The target was a putative restriction endonuclease domain-containing protein. Its binding site combined a largely hydrophobic helix face and neighbouring strands with loops that carried an arginine in one place and a cluster of aspartates in another.

Target sequence: MNVRAIIEKAGLPRRGFTVKEVERMSEVGLLRAEERVELIGGELIPMNPKGSRHETLKLEIMLRWGRQHPADTVFIPETTFRLSDDTFLEPDFLVFRRSVAIRDLRSGLALLAVEISDSSLGFDLGPKALIYAHFGIRELWVIDATTNTIHVHREPVDGRYASITPWSADDLVVPAFAPAEFALRLADLDLDLDDGSG

The starting design was a 79-residue minibinder: GLYYAVEMAFFEADTLKELREKIKEWVKSKGLELLDSLEKPPPHRMRDENGDPYILFTWIYKRKGKWYALAQIWKYVED

In silico complex, binder last:
Amino acid sequence: MNVRAIIEKAGLPRRGFTVKEVERMSEVGLLRAEERVELIGGELIPMNPKGSRHETLKLEIMLRWGRQHPADTVFIPETTFRLSDDTFLEPDFLVFRRSVAIRDLRSGLALLAVEISDSSLGFDLGPKALIYAHFGIRELWVIDATTNTIHVHREPVDGRYASITPWSADDLVVPAFAPAEFALRLADLDLDLDDGSG
Amino acid sequence: GLYYAVEMAFFEADTLKELREKIKEWVKSKGLELLDSLEKPPPHRMRDENGDPYILFTWIYKRKGKWYALAQIWKYVED
């Protein structure tokens, strides 16, 4: 057991960080450029390393959406999504109307957030989906890269999504709030990993 | 200041050089002048004919021997 585990068992209060403080840490080089983090209720949470399945899915979705995007809507890969003074996430994709300034982007203006997971859904997905629901993100897609399943989350109520529907790779998944051009059928994507193992 | 996404485009090319030329042609077609080399990491500064500032974000990658870019033009507005 390390010192961190001792403090966690003791339940001692912790001084949290703010988004502005973390932005300052990045500006002055206290966070390395390759050190990807999220800030959740004032706690710095390192992002998990990304595997080949994650990166292939991200790339192929970017290809699909890049070729067919509507004029009034933008999607941004891997951008900081500021949810409060002490919370930001970095979804794999965020979709919003291009009339919205990025600094003004808030929970209610996001049309779709996409998270790609290539590990067990029970590790990162559960708590992270609750955070999205807490901030009222109306639609969240969690894509399980190991099964090519899209878990569509809608209707955030009392800090949880009331609707969570798994869709297989053969299903066309259509967003409810973003334009239909953002629909995905994962079976249409070239998800071969290029290493000869697929 | 405030940044607004005003244009987004997607490019494919057989070489990185060709890809960058397509991006430059697109920027020019929007009435914008690149002030930074595309060989440098994004964001890239731009301006229009009136001198108003813009920035270009690019995501460039290679897959199965071909090059791809997502490019976004953002307008800067003083607040």

The binder met this site mainly through its first, third and fourth strands. All structures and effects on binding described here came from computation, with no experimental measurement.

## Trial 1: Position 61

With tryptophan in place of Tyr61, on the binder's third strand, predicted affinity was about the same. Either ring rested against target Leu59, Met62 and Leu63, so the larger one appeared to add little. Elsewhere, binder Trp59 reached target Met62, while binder Gly1 lost a hydrogen bond to target Arg103. The starting design remained the current lead.

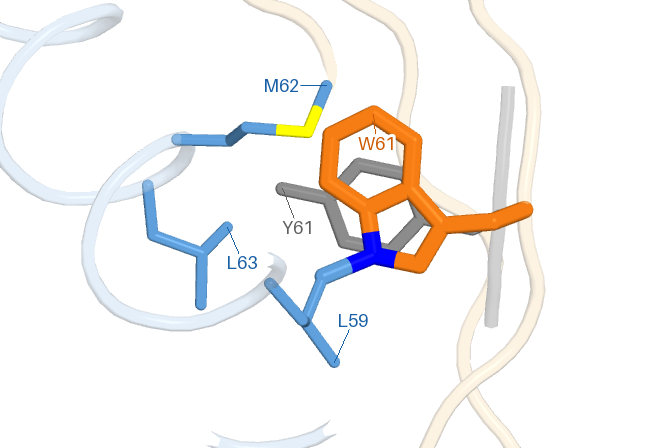
Tryptophan (orange) in place of binder Tyr61 (gray), with target Leu59, Met62 and Leu63 in blue. Here and below, any dashes link polar atoms that lie close in one sampled model; a bond that most other predictions lack is treated as absent in the text.

## Trial 2: Position 68

Methionine in place of Tyr68, on the fourth strand, was predicted to bind worse and was dropped. Both side chains touched target Leu63, so the contacts did not explain the decline. A rigid ring may have covered that leucine better than a flexible chain.

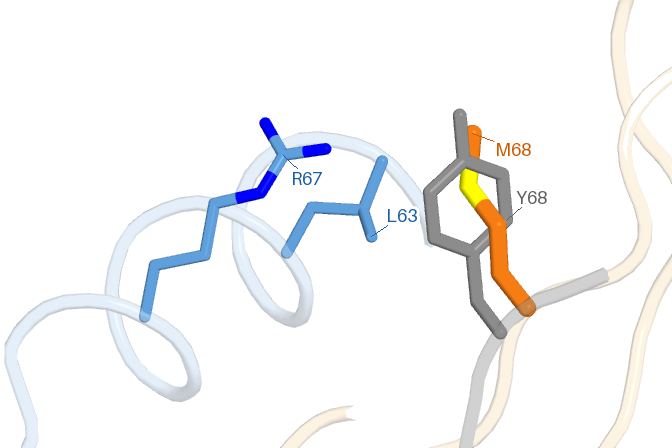
Methionine in place of binder Tyr68, with target Leu63 and Arg67.

## Trial 3: Positions 10 and 63

Tryptophan in place of Phe10 on the first strand, together with threonine in place of Arg63 on the third, lowered predicted affinity. The tryptophan kept target Leu63 but traded Gly66 and Arg67 for Met62. Arginine had formed salt bridges with target Glu60 and Asp190 and hydrogen bonds to the backbone of Asp190 and Asp192; the short, neutral threonine bonded to Asp194 instead. Losing that network was a plausible cost, but neither mutation was tested alone. Both were discarded.

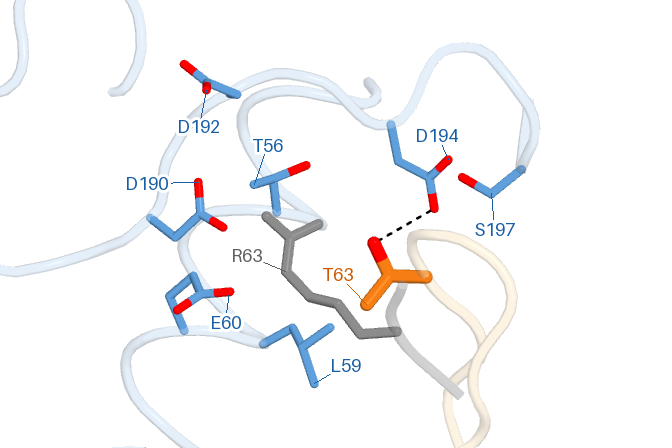
Threonine in place of binder Arg63, with target residues including Glu60, Asp190, Asp192 and Asp194.

## Trial 4: Position 8, glutamine

Glutamine in place of Met8, on the first strand, left the design about as likely to bind, by the model. The polar amide stayed against target His69 and touched Val74 where methionine had touched Phe75. The exchange brought no evident advantage and was not kept.

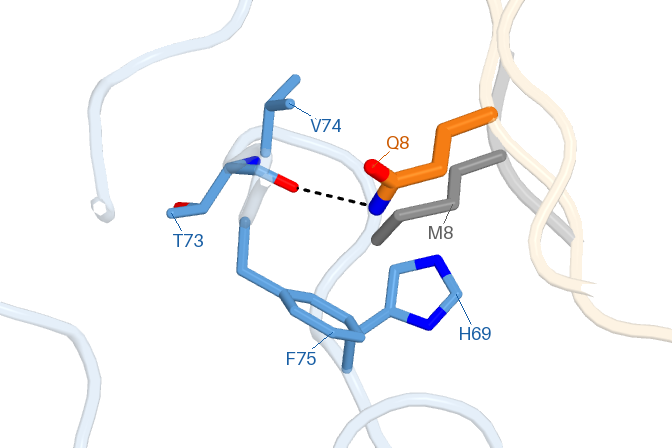
Glutamine in place of binder Met8, with target His69, Val74 and Phe75.

## Trial 5: Position 8, threonine

Predicted affinity hardly moved with threonine in place of Met8, and the current lead stood. The shorter side chain kept target His69 but lost Phe75, suggesting that methionine's hydrophobic contact with that ring contributed little.

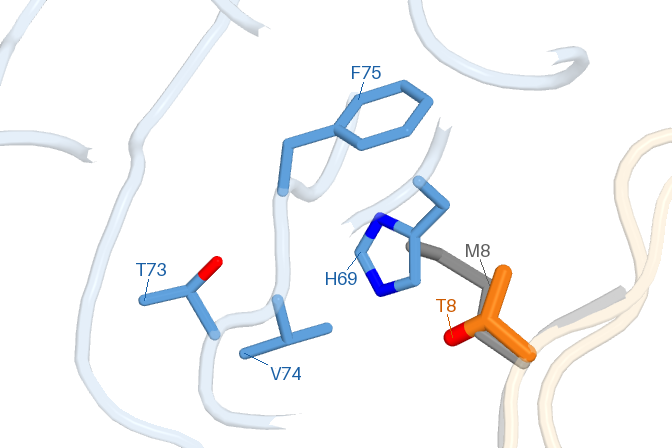
Threonine in place of binder Met8, with target His69, Val74 and Phe75.

## Trial 6: Position 8, glutamate

The design with glutamate in place of Met8 was predicted to bind better and became the current lead. Glutamate also kept target His69 and gave up Phe75, but it added a salt bridge with target Arg98. Because the similarly sized glutamine had made no difference, the negative charge was the likely source of the gain.

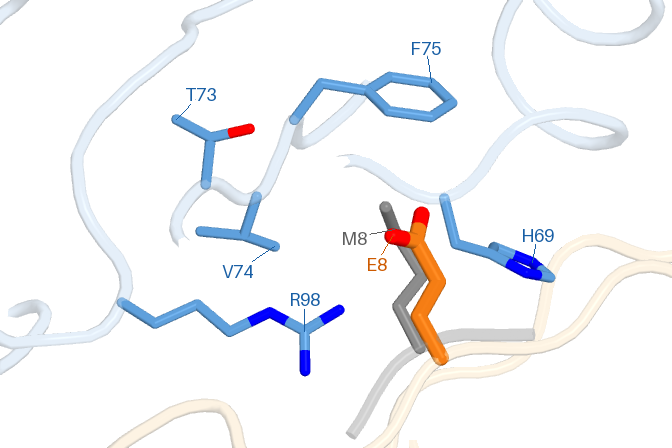
Glutamate in place of binder Met8, with target His69, Phe75 and Arg98.

## Trial 7: Position 2

Glycine in place of Leu2, at the beginning of the first strand, made no real difference to predicted affinity, so the current lead was retained. Leucine had lain against target Ala101 and Arg103, which glycine only grazed. Those side-chain contacts, close to the end of the chain, appeared dispensable.

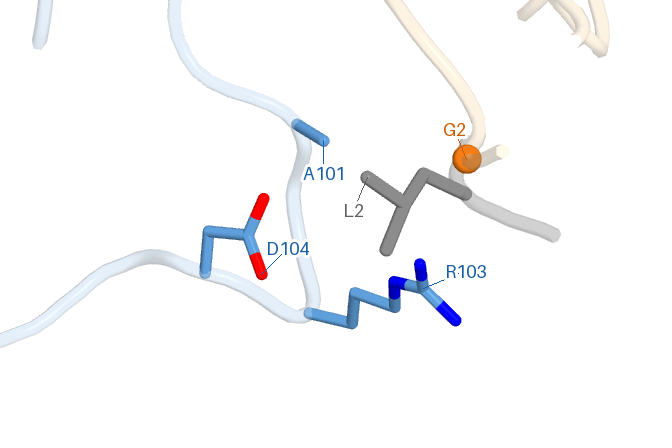
Glycine in place of binder Leu2, with target Ala101, Arg103 and Asp104.

## Trial 8: Positions 4 and 7

Two first-strand mutations, valine in place of Tyr4 and tyrosine in place of Glu7, made the design less likely to bind, by the model, and were rejected. Binder Tyr4 had spanned target Ser99, Val100 and Ala101, whereas valine reached only Ala101. Position 7 scarcely met target Arg98 with either residue. The reduced coverage at position 4 seemed the likelier cause, although the pair could not be separated.

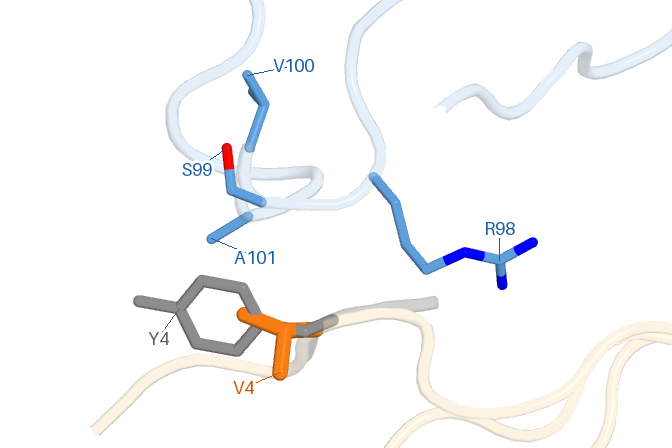
Valine in place of binder Tyr4, with target Arg98, Ser99, Val100 and Ala101.

## Trial 9: Position 64, phenylalanine

Predicted affinity was lower with phenylalanine in place of Lys64, in the loop after the third strand, so lysine stayed. The ring lay along target Asp192, Leu193 and Asp194, and its backbone bonded to Asp194, but lysine's salt bridges with Asp190 and Asp192 were gone. Hydrophobic bulk seemed a poor substitute for charge beside this acidic loop.

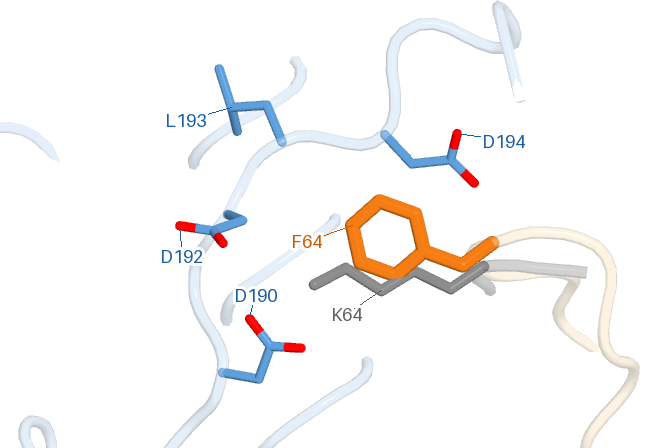
Phenylalanine in place of binder Lys64, with target Asp190, Asp192, Leu193 and Asp194.

## Trial 10: Position 70, glutamate

With glutamate in place of Leu70, on the fourth strand, the design was predicted to bind worse and was set aside. Leucine had sat against target Phe75 and Pro77; glutamate met Met62 and Phe75. These nonpolar neighbours offered a carboxylate no partner, probably leaving the cost of shedding its water unpaid.

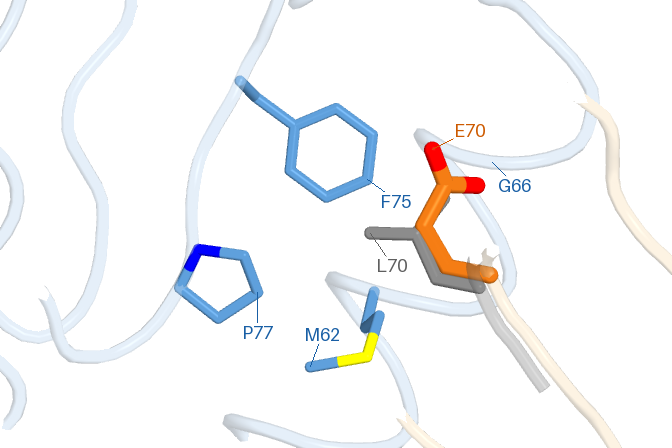
Glutamate in place of binder Leu70, with target Met62, Phe75 and Pro77.

## Trial 11: Positions 2 and 61

Combining glycine in place of Leu2 with methionine in place of Tyr61 gave higher predicted affinity, and both entered the current lead. Glycine again made little contact. Methionine kept tyrosine's neighbours, target Leu59, Met62 and Leu63, though not its hydrogen bond to the Leu59 backbone. Nearby, binder Trp59 gained contact with target Met62, and binder Arg63 with target Leu63. Since glycine alone had been neutral, methionine probably drove the gain, perhaps by letting adjacent side chains settle against the helix.

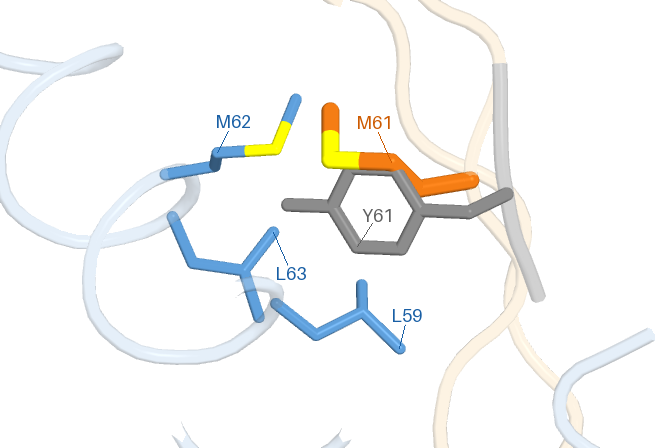
Methionine in place of binder Tyr61, with target Leu59, Met62 and Leu63.

## Trial 12: Position 63

By the model, tyrosine in place of Arg63 made binding less likely, and arginine was kept. Tyrosine still touched target Leu59 and Leu63 and formed a hydrogen bond with Glu60. However, it lost the salt bridges with Glu60 and Asp190 and the bonds to the acidic loop's backbone. Binder Lys64 picked up target Glu60 and the Asp190 backbone while releasing Asp192, apparently too little to compensate.

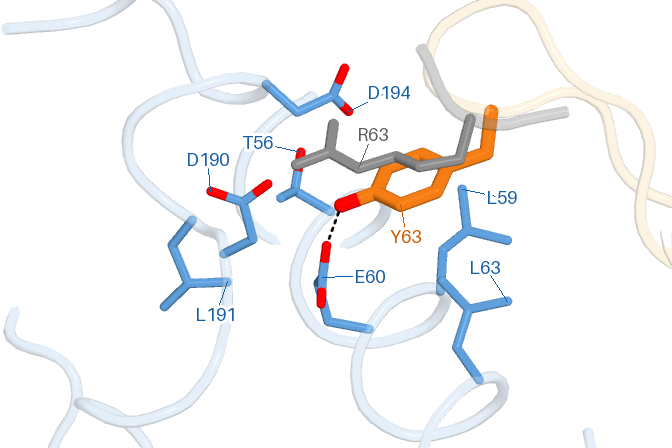
Tyrosine in place of binder Arg63, with target residues including Leu59, Glu60, Leu63 and Asp190.

## Trial 13: Position 10

Threonine in place of Phe10 was predicted to bind better and was carried forward. It preserved contact with target Leu63 and Gly66 but not Arg67, which also lost its salt bridge with binder Glu12. Binder Met61 shifted from target Met62 and Leu63 to Glu55 and Lys58, and binder Arg63 added packing against target Asp190. A small residue well suited to strands may have let the sheet sit differently on the helix, though these mixed changes offered no firm explanation.

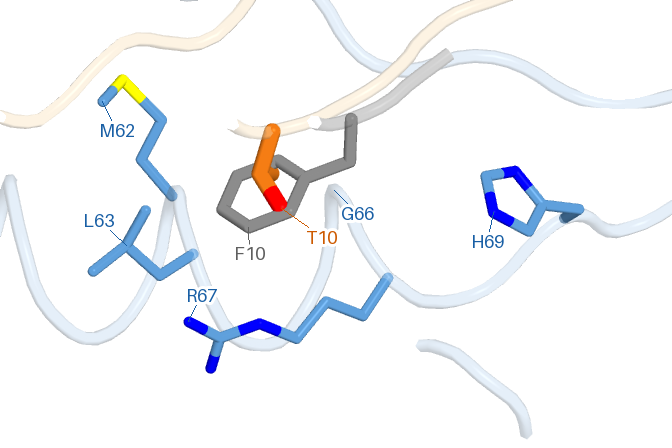
Threonine in place of binder Phe10, with target Leu63, Gly66 and Arg67.

## Trial 14: Position 69

Tyrosine in place of Ala69, on the fourth strand, lowered predicted affinity and was not adopted. Alanine had only brushed target Met62 and Leu63, and tyrosine found no lasting partner on the target. The effect was probably indirect: binder Glu8 lost its packing against target His69, as did binder Arg63 against target Asp190.

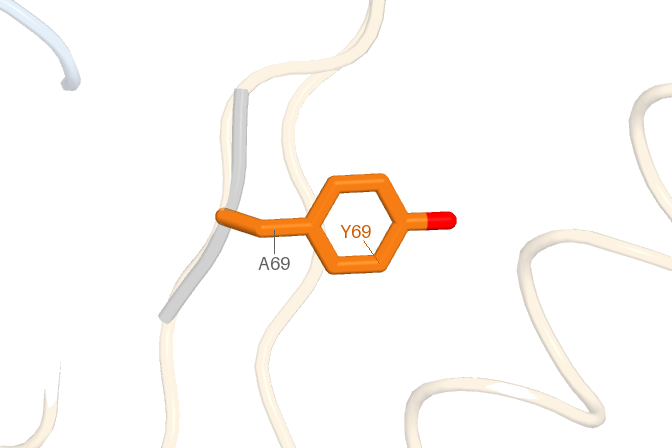
Tyrosine in place of binder Ala69, with no target residue near enough to be drawn.

## Trial 15: Position 64, histidine

The design with histidine in place of Lys64 was predicted to bind about as well as the current lead, which stayed unchanged. Histidine retained the contact and backbone hydrogen bond with target Asp194 but lost the Asp190 salt bridge and the Asp192 contact. A salt bridge here therefore seemed optional, at least in this design, so lost charge may not have been phenylalanine's only problem.

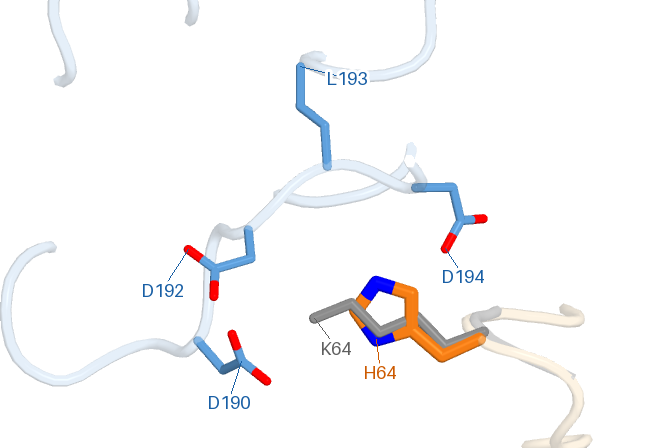
Histidine in place of binder Lys64, with target Asp190, Asp192, Leu193 and Asp194.

## Trial 16: Position 70, proline

Predicted affinity was far lower with proline in place of Leu70, and the mutation was rejected. Proline touched target Met62 and Leu63 but gave up leucine's contacts with Phe75 and Pro77. The binder's first strand also rearranged its contacts, gaining target Arg67 while losing His69. Lacking a backbone amide hydrogen, proline probably distorted the fourth strand as well as vacating part of the hydrophobic patch.

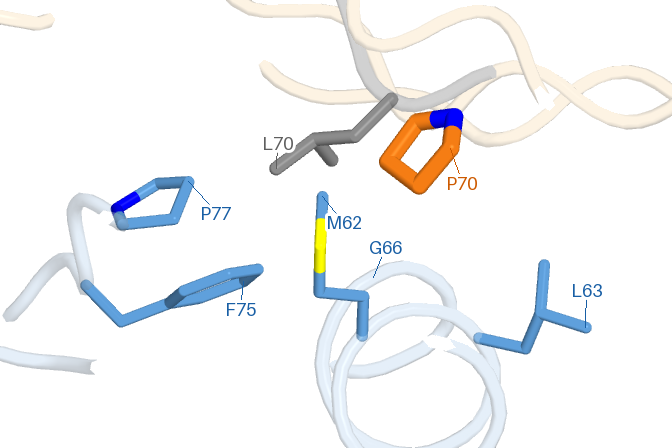
Proline in place of binder Leu70, with target Met62, Leu63, Phe75 and Pro77.

## The final design and the target's preferences

The best design overall came from trial 13 and was predicted to bind far better than the start. It carried glycine in place of Leu2, glutamate in place of Met8, threonine in place of Phe10 and methionine in place of Tyr61.

Final sequence: GGYYAVEEATFEADTLKELREKIKEWVKSKGLELLDSLEKPPPHRMRDENGDPYILFTWIMKRKGKWYALAQIWKYVED

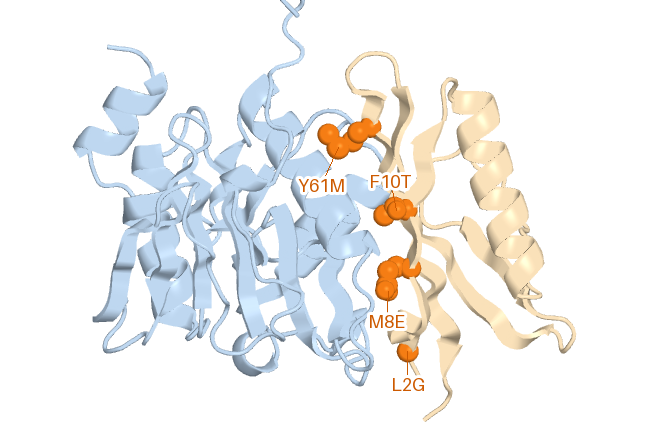
The final complex, with the target pale blue, the binder pale orange and side chains that differ from the start as orange spheres.

The predictions favored a hydrophobic centre: leucine at binder position 70 against target Met62, Phe75 and Pro77, with tyrosine at 68, small threonine at 10 and probably methionine at 61 along the helix. Around it they favored matched charges, with glutamate at 8 for target Arg98 and arginine at 63 for target Glu60 and Asp190. Position 64 accepted lysine or histidine, position 2 needed no side chain, and Tyr4 seemed worth keeping. Binder Trp59 and Trp74 supplied further packing, and Tyr3 and Gln72 bonded to the target's backbone, though none of these was varied.

The predictions argued against glutamate and especially proline at 70, neutral replacements for Arg63, phenylalanine at 64, methionine at 68 and a bulky ring at 69.